A phenylalanine on a helix near the end of the target chain is the landmark of this site, a patch of nonpolar side chains with charged residues around it. The target is Ragulator complex protein LAMTOR3 from Trichuris, and the binder is a nanobody.

Target sequence: MSSVERLRKYVKEVAGRVEQVYEVIFTDRDGVPIFKCTVDSSVEMASLPPFLTTQAVALDQLAKIGVGNLKYVAFFYNQYQVVLIQYGVTHLTLIASAHANTSRLLDLGKDLFPLIQKFQSVAAHAANH

Starting nanobody: QVQLQESGGGLVQPGGSLRLSCAASGLNVFIILMSWYRQAPGKERELVATTSEALDLTQYADSVKGRFTISRDNAKNTVSLQMNSLKPEDTAVYYCNLRASRGGKRPDYWGQGTQVTVSS

Backbone model:
Amino acid sequence: MSSVERLRKYVKEVAGRVEQVYEVIFTDRDGVPIFKCTVDSSVEMASLPPFLTTQAVALDQLAKIGVGNLKYVAFFYNQYQVVLIQYGVTHLTLIASAHANTSRLLDLGKDLFPLIQKFQSVAAHAANH
Amino acid sequence: QVQLQESGGGLVQPGGSLRLSCAASGLNVFIILMSWYRQAPGKERELVATTSEALDLTQYADSVKGRFTISRDNAKNTVSLQMNSLKPEDTAVYYCNLRASRGGKRPDYWGQGTQVTVSS
């Protein structure tokens, strides 16, 4: 089993604890995808757009409000919600049903943070240097 | 010391097939995309095919869809391009490319290229 397959298995297990989560996407700070895991592959979820990089531009604009450090943002659309959590050089994007429990999605981010840290460093620490 | 070595190029008649391979060594980075590009004389380098285990995707240029197939060896960091129904227009130097992620950076690694010539 590859390291990517093992990571995908762990992300599916952790994210599957929250109902109606569709996708978990790790990106850099510019919103460029690094790793994507589909948690629930129902027909509707399979048709979701794979990229939400436009939201990185929106976050840059929100940061200009100047009321403090932006930690996370939830976007609600007619059928979906998207929770973006900023974490150092990596952003975590959760795509879920508009009816999913947002508080549970935020808690899921806390469970995934250790994976984000390991994900960012795995290839760098795998070197024999 | 990431090194990429392409192989499998050559001279082939129209309608023929070739299989390109790209062997990667010295990898100590997280790989996002594995791709094949090509560059014909006097033209800009263009994307031919890309695949990603991390993003669970595979994509092709319109000009090669249905004729070319990109694949990855799960046991090794090797990417291949099966090229069928070759046309003179496919004549180019083919390059292997890896896009990686490391500490907030996205470095690219390139092979030296392998010549594919489809004679009319």

Every structure and binding outcome here is a computational prediction, and none comes from an experiment. Residues are numbered sequentially along each chain, not by an antibody scheme. Each trial changes the parent sequence, meaning the best nanobody so far, and is compared with it.

## Trial 1: N28D

Problem: Binder N28, in CDR1, only brushes target A123, A124 and A127. Can you order N28D without worrying about losing binding?

Solution: Yes, binding is predicted to improve, and N28D joins the parent sequence. The aspartate merely grazes target V122, but binder F30 gains packing against target L7 and F35, and binder S101 gains a hydrogen bond to the target F119 backbone. The benefit may therefore be indirect, through how the loops settle.

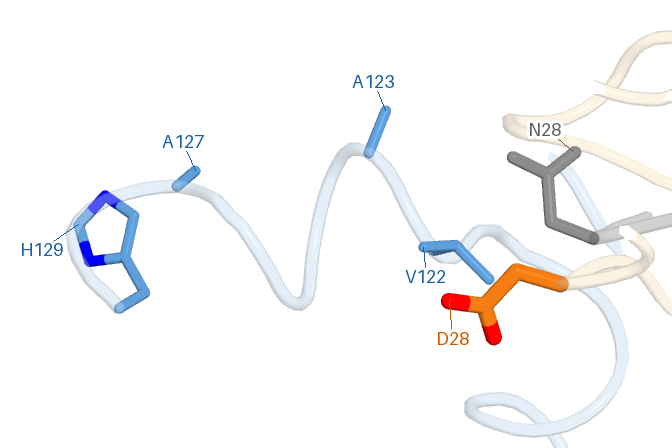
N28D near target V122, A123 and A127, with the old side chain gray, the new one orange and target residues blue. Dashes in these pictures mark polar contacts in a single prediction; the description keeps to bonds found in a majority of the models.

## Trial 2: E53Y+R102F

Problem: Binder E53, in CDR2, hydrogen-bonds to target S2, rests on V4, lies near the like-charged E5 and has a backbone hydrogen bond with R8. Binder R102, in CDR3, skims target F119, Q120, S121 and A123. What does E53Y+R102F do to binding?

Solution: Predicted binding is greatly reduced, and no reliable pose emerges. Tyrosine may fit poorly beside target S2 despite removing a repulsion, though either change could be responsible.

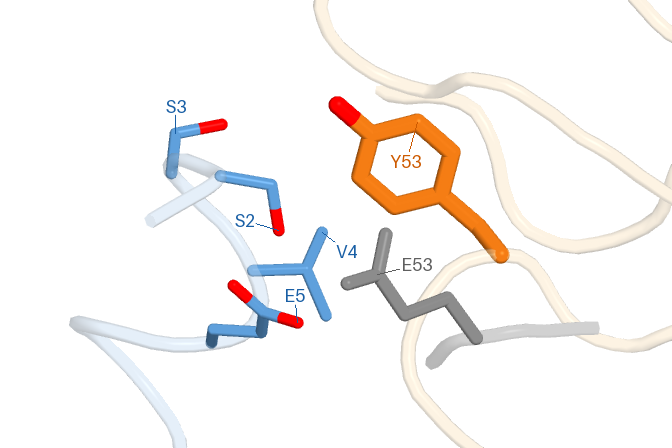
E53Y overlaid on the parent pose, beside target S2, V4 and E5.

## Trial 3: F30T

Problem: Binder F30, in CDR1, nestles among target V4, L7, I34, F35 and F119. What is the verdict on F30T?

Solution: Unfavorable: modelled binding is far weaker, and the nanobody cannot be placed with confidence. Small, polar threonine probably cannot span the hydrophobic patch that the ring covers.

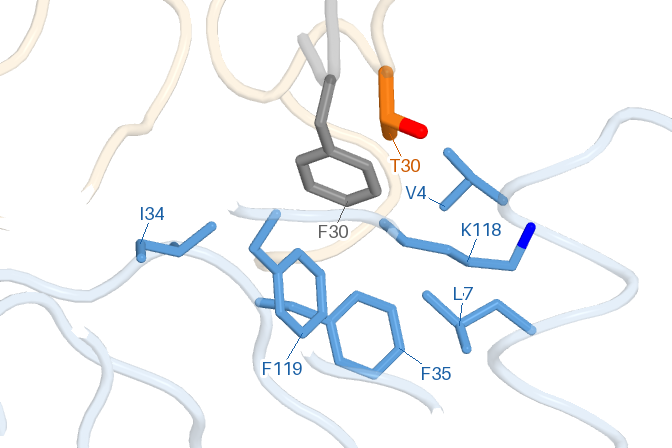
F30T overlaid on the parent pose, among target V4, L7, I34, F35 and F119.

## Trial 4: I32L+E53K

Problem: Binder I32, in CDR1, leans on target I34, while binder E53 bonds to target S2 near E5. Is I32L+E53K safe to order?

Solution: No, predicted binding drops sharply, leaving no trustworthy pose. Lysine looks complementary to target E5, but losing the glutamate's hydrogen bond or reshaping the contact with target I34 may outweigh any attraction.

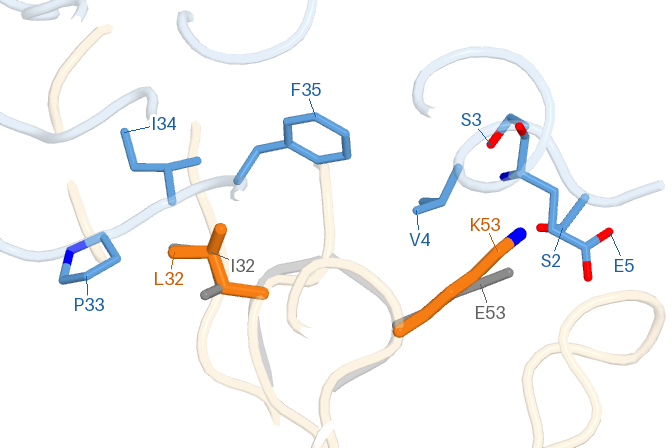
I32L+E53K overlaid on the parent pose, with target S2, E5 and I34.

## Trial 5: D28M+R106F

Problem: Binder D28 grazes target V122. Binder R106, in CDR3, forms a salt bridge with the target's own D28 and lies against V32. How would you summarise the effect of D28M+R106F?

Solution: Binding is reduced in the prediction. Methionine brushes target A123 and A127, phenylalanine meets target D28 and I34, and binder F30 loses target F35. Trading a salt bridge for a nonpolar ring beside a carboxylate is a plausible cost, though it is not isolated here.

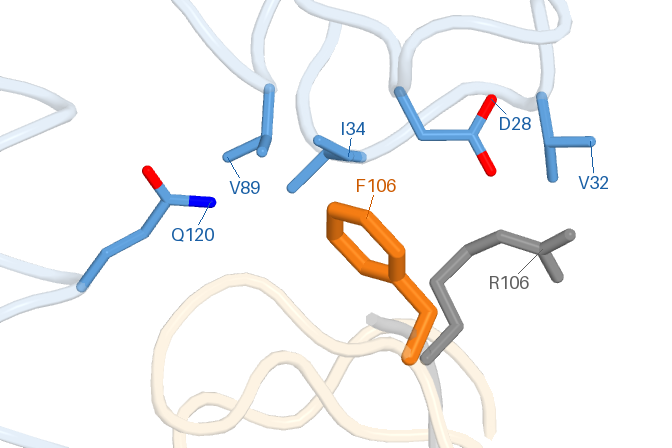
R106F with target D28, V32 and I34.

## Trial 6: A54V+R106K

Problem: Binder A54, in CDR2, touches target F35, has a backbone hydrogen bond with R8 and pairs backbone to backbone with K36. Binder R106 bridges to target D28. What is the verdict on A54V+R106K?

Solution: Unfavorable: computed binding is much weaker, with no dependable pose. Both changes look mild, yet branched valine may crowd the backbone pairing, and lysine may not reproduce arginine's geometry.

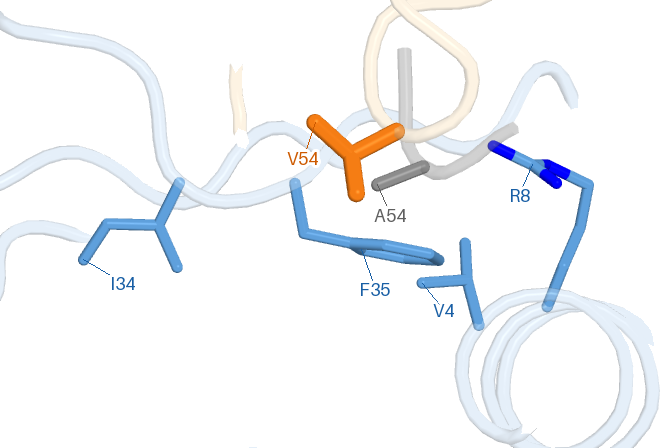
A54V with target V4, R8, I34 and F35.

## Trial 7: L55Y

Problem: Binder L55, in CDR2, lies across target P33, I34 and F35. Can you order L55Y and keep binding?

Solution: No, binding is expected to fall steeply, and the binding mode becomes uncertain. This surface probably suits leucine's shape and cannot accommodate a longer, rigid ring with a polar tip.

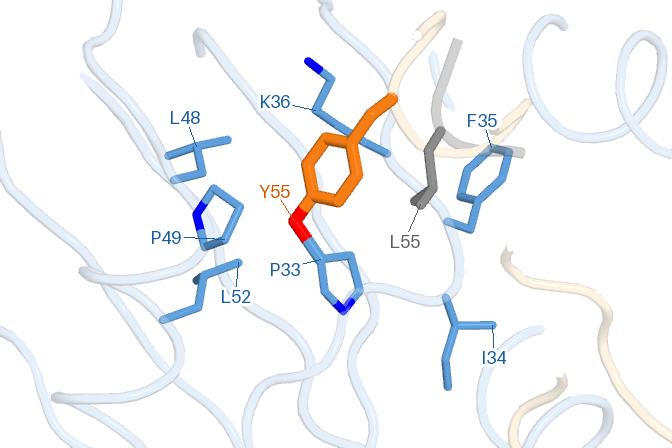
L55Y with target P33, I34, F35 and nearby residues.

## Trial 8: F30Y+I32E

Problem: Binder F30 occupies the hydrophobic patch, and binder I32 shares its contact with target I34. What is the consequence of F30Y+I32E?

Solution: Modelled binding is greatly reduced, and no convincing complex forms. Both changes bring polar groups to a nonpolar surface, where they would probably shed water without finding partners. Their separate costs are unknown.

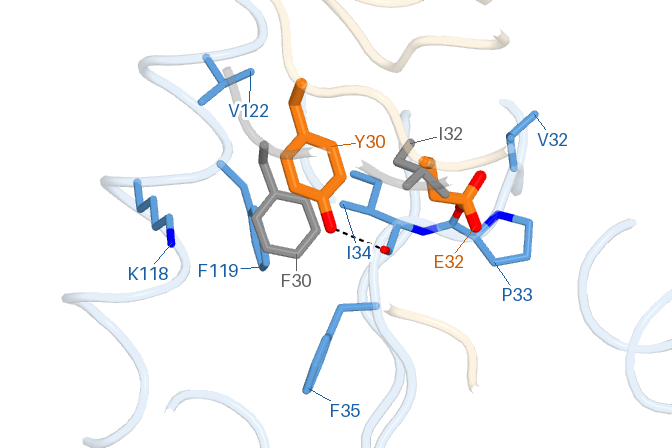
F30Y+I32E with target I34, F35 and F119.

## Trial 9: E53L+R106L

Problem: Binder E53 hydrogen-bonds to target S2 and binder R106 pairs with target D28, and each also touches a target valine. What is the verdict on E53L+R106L?

Solution: Unfavorable: predicted binding is far weaker, with the pose unresolved. Leucines could suit the valines but can make neither polar interaction, which suggests that at least one of those matters.

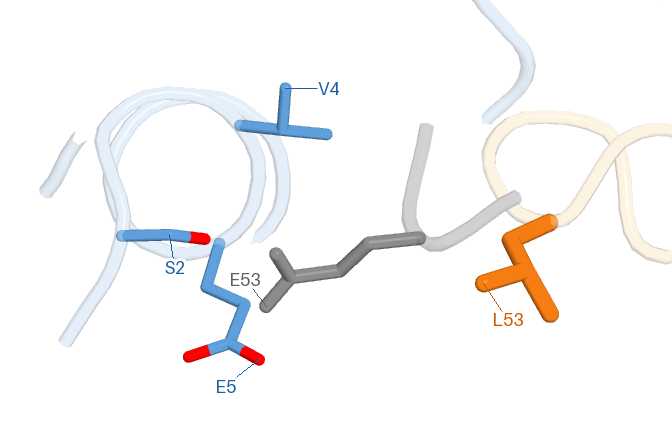
E53L with target S2, V4 and E5.

## Trial 10: L55I+R102L

Problem: Binder L55 covers target P33, I34 and F35, while binder R102 skims the region around target Q120. Can you order L55I+R102L without concern?

Solution: No, computed binding drops sharply. Isoleucine keeps target P33 and F35 but misses I34, and the new leucine just brushes target V122 and A123. Binder S101 also loses its hydrogen bond to target F119. Branching nearer the backbone may spoil the fit at 55, although R102L could contribute.

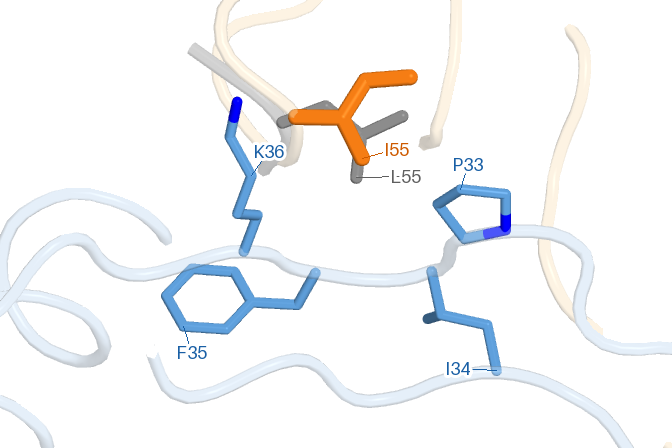
L55I with target P33, I34, F35 and K36.

## Trial 11: S101L

Problem: Binder S101, in CDR3, touches target I34 and F119 and hydrogen-bonds to the latter's backbone. What does S101L mean for binding?

Solution: Predicted binding is reduced. Leucine keeps both packing partners but loses the hydrogen bond, and binder F30 slips away from target L7 and F35. Nonpolar bulk alone apparently does not repay those losses.

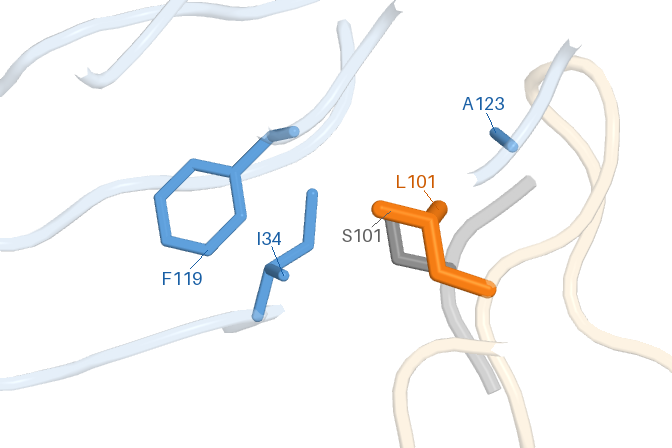
S101L with target I34, F119 and A123.

## Trial 12: D56E

Problem: Binder D56, in CDR2, scarcely reaches target R8. What is the verdict on D56E?

Solution: Unfavorable: modelled binding is weaker. Yet the longer glutamate packs against target R8, forms a salt bridge with it and hydrogen-bonds to target T38. These added contacts do not explain the result.

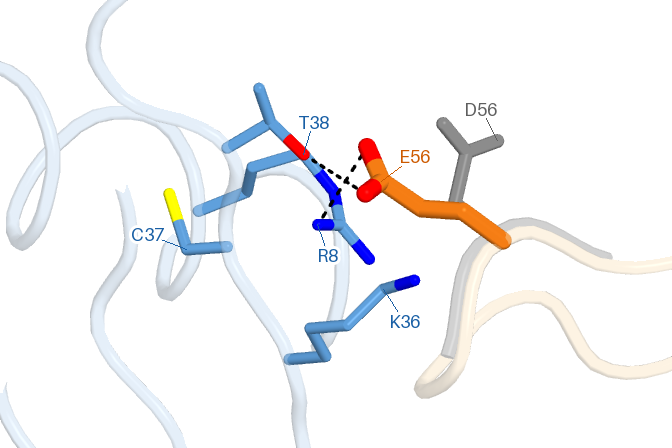
D56E with target R8, K36 and T38.

## Trial 13: A54L+S101D

Problem: Binder A54 pairs with the target K36 backbone, and binder S101 bonds to the target F119 backbone. Is A54L+S101D a safe order?

Solution: No, a large loss of binding is predicted, without a credible pose. Leucine may push the paired backbones apart, and aspartate may bury a charge against target I34 and F119. Either could be enough.

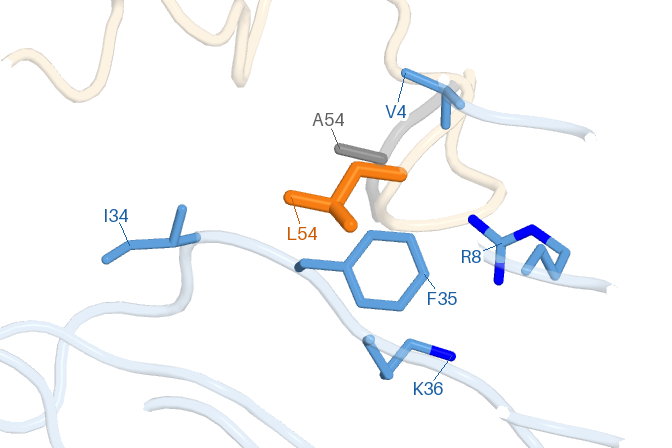
A54L overlaid on the parent pose, with target R8, F35 and K36.

## Trial 14: G103D+R106Y

Problem: Binder G103, in CDR3, shares a backbone-to-backbone hydrogen bond with target Q120, and binder R106 bridges to target D28. How would you sum up G103D+R106Y?

Solution: Computed binding is reduced. Aspartate makes no lasting target contact, while tyrosine lies against target D28 and I34 without a salt bridge. Two polar links disappear together, and either may account for the decline.

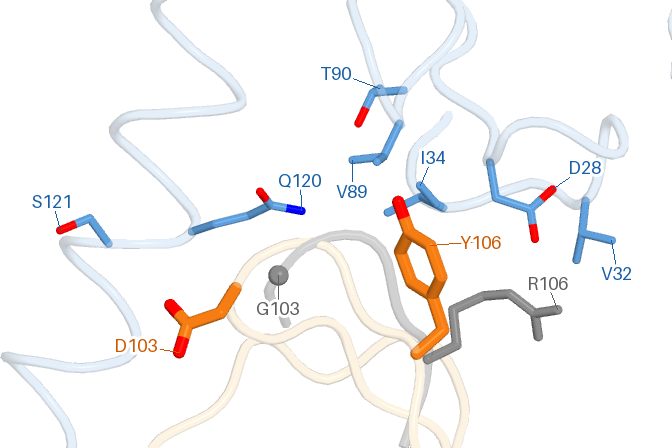
G103D+R106Y with target D28, I34 and Q120.

## Trial 15: I32F+G104A

Problem: Binder I32 rests on target I34, and binder G104, in CDR3, lightly touches target D28, V89 and Q120. What is the verdict on I32F+G104A?

Solution: Unfavorable: predicted binding is much weaker, and the placement is unreliable. The ring may be too large beside target I34, or CDR3 may need glycine's backbone freedom.

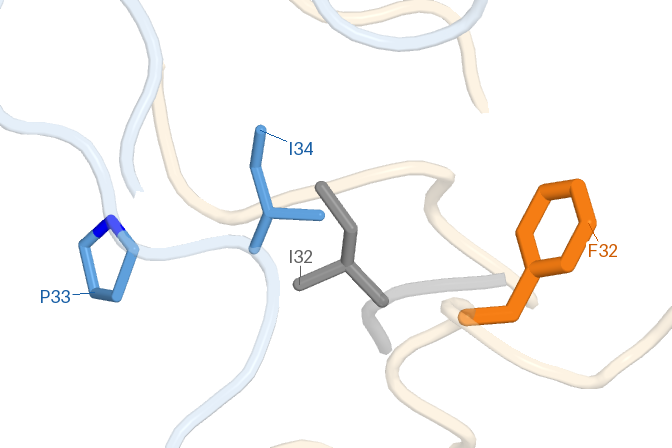
I32F with target P33 and I34.

## Trial 16: R102Y

Problem: Binder R102 makes only glancing contact with target F119, Q120, S121 and A123. Can you order R102Y without losing binding?

Solution: Yes, predicted binding holds about steady. Tyrosine settles against target A123, while binder F30 loses target L7. Arginine's charge seems dispensable here, but the change brings no clear gain and is not carried forward.

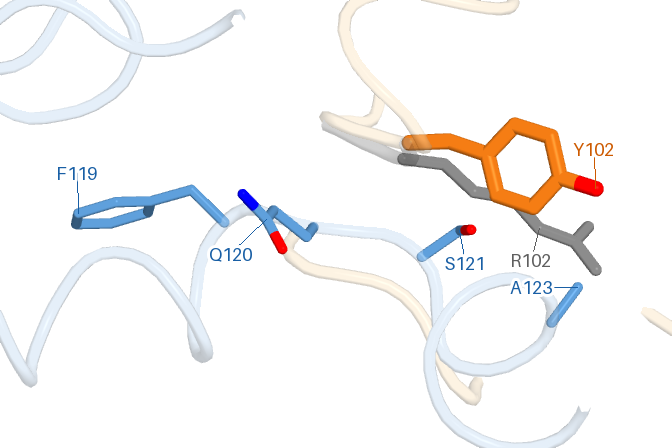
R102Y with target F119, Q120, S121 and A123.

## Trial 17: F30S+G103K

Problem: Binder F30 spans the hydrophobic patch, and binder G103 bonds to the target Q120 backbone. What follows from F30S+G103K?

Solution: Modelled binding is greatly reduced, with no well-defined pose. Losing the ring is a likely cause, given the result of F30T alone, though lysine may also disturb CDR3.

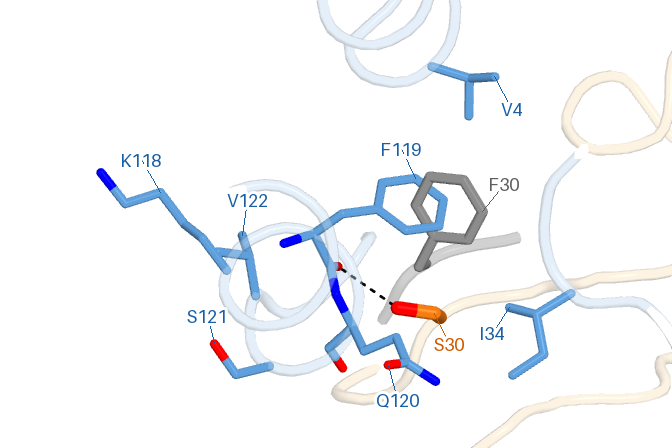
F30S with target V4, I34 and F119.

## Trial 18: I31V+S101Y

Problem: Binder I31, in CDR1, has no persistent target contact. Binder S101 touches target I34 and F119 and bonds to the F119 backbone. What is the verdict on I31V+S101Y?

Solution: Favorable: predicted binding is stronger, and both changes are kept. Tyrosine packs against target D28, I34 and F119, exchanging serine's hydrogen bond for bonds to target T90 and the V89 backbone. Valine makes no steady contact, and binder F30 loses target L7 and I34. Tyrosine's combination of packing and hydrogen bonding, which leucine lacks, probably helps, but a contribution from I31V cannot be excluded.

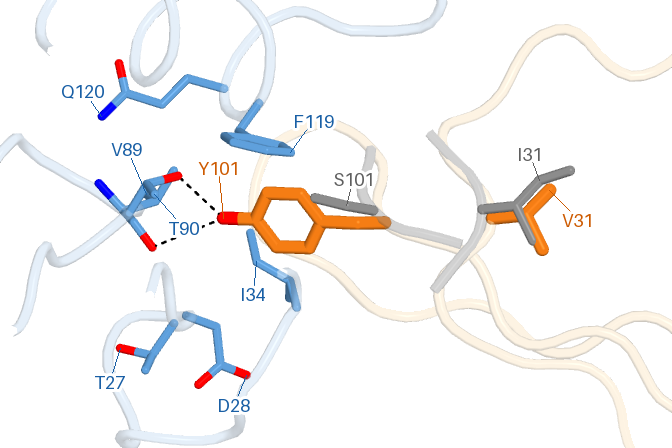
I31V+S101Y with target D28, I34, V89, T90 and F119.

## What the target wants

The best design is N28D+I31V+S101Y. It is predicted to bind far better than the starting nanobody, with moderate confidence in the modelled interface.

Final sequence: QVQLQESGGGLVQPGGSLRLSCAASGLDVFVILMSWYRQAPGKERELVATTSEALDLTQYADSVKGRFTISRDNAKNTVSLQMNSLKPEDTAVYYCNLRAYRGGKRPDYWGQGTQVTVSS

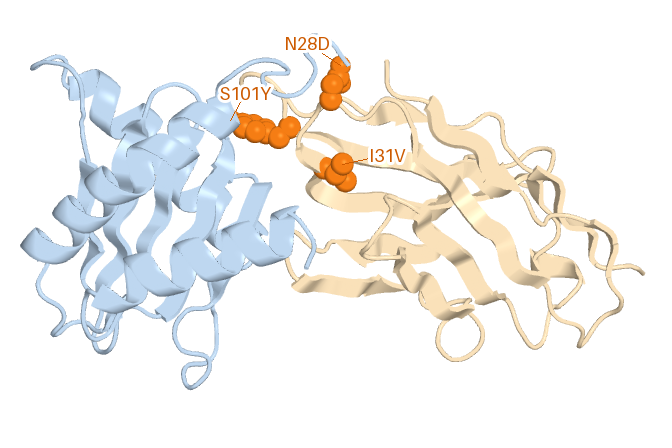
The final complex, with the target pale blue, the binder pale orange and the side chains of N28D+I31V+S101Y as orange spheres.

The predictions favor a closely fitted hydrophobic center: binder F30 against target F35 and F119, binder I32 against target I34, and binder L55 across target P33 to F35. Single changes support keeping phenylalanine at 30 and leucine at 55, whereas the case for isoleucine at 32 rests on paired changes.

Around that center, they favor well-placed polar links. These come from binder E53 to target S2, from a small A54 paired with the target K36 backbone, from Y101 to target V89 and T90, and from R106 to target D28. These preferences also come from paired changes, as does the case for keeping binder G103 and G104. Aspartate at binder position 28 seems to help indirectly, and position 102 tolerates tyrosine.

The predictions argue against shrinking the central ring, adding polarity to the hydrophobic center, enlarging binder positions 32, 54 or 55, and trading hydrogen bonds or the salt bridge for packing alone. Even a new salt bridge, as with D56E, need not improve predicted binding.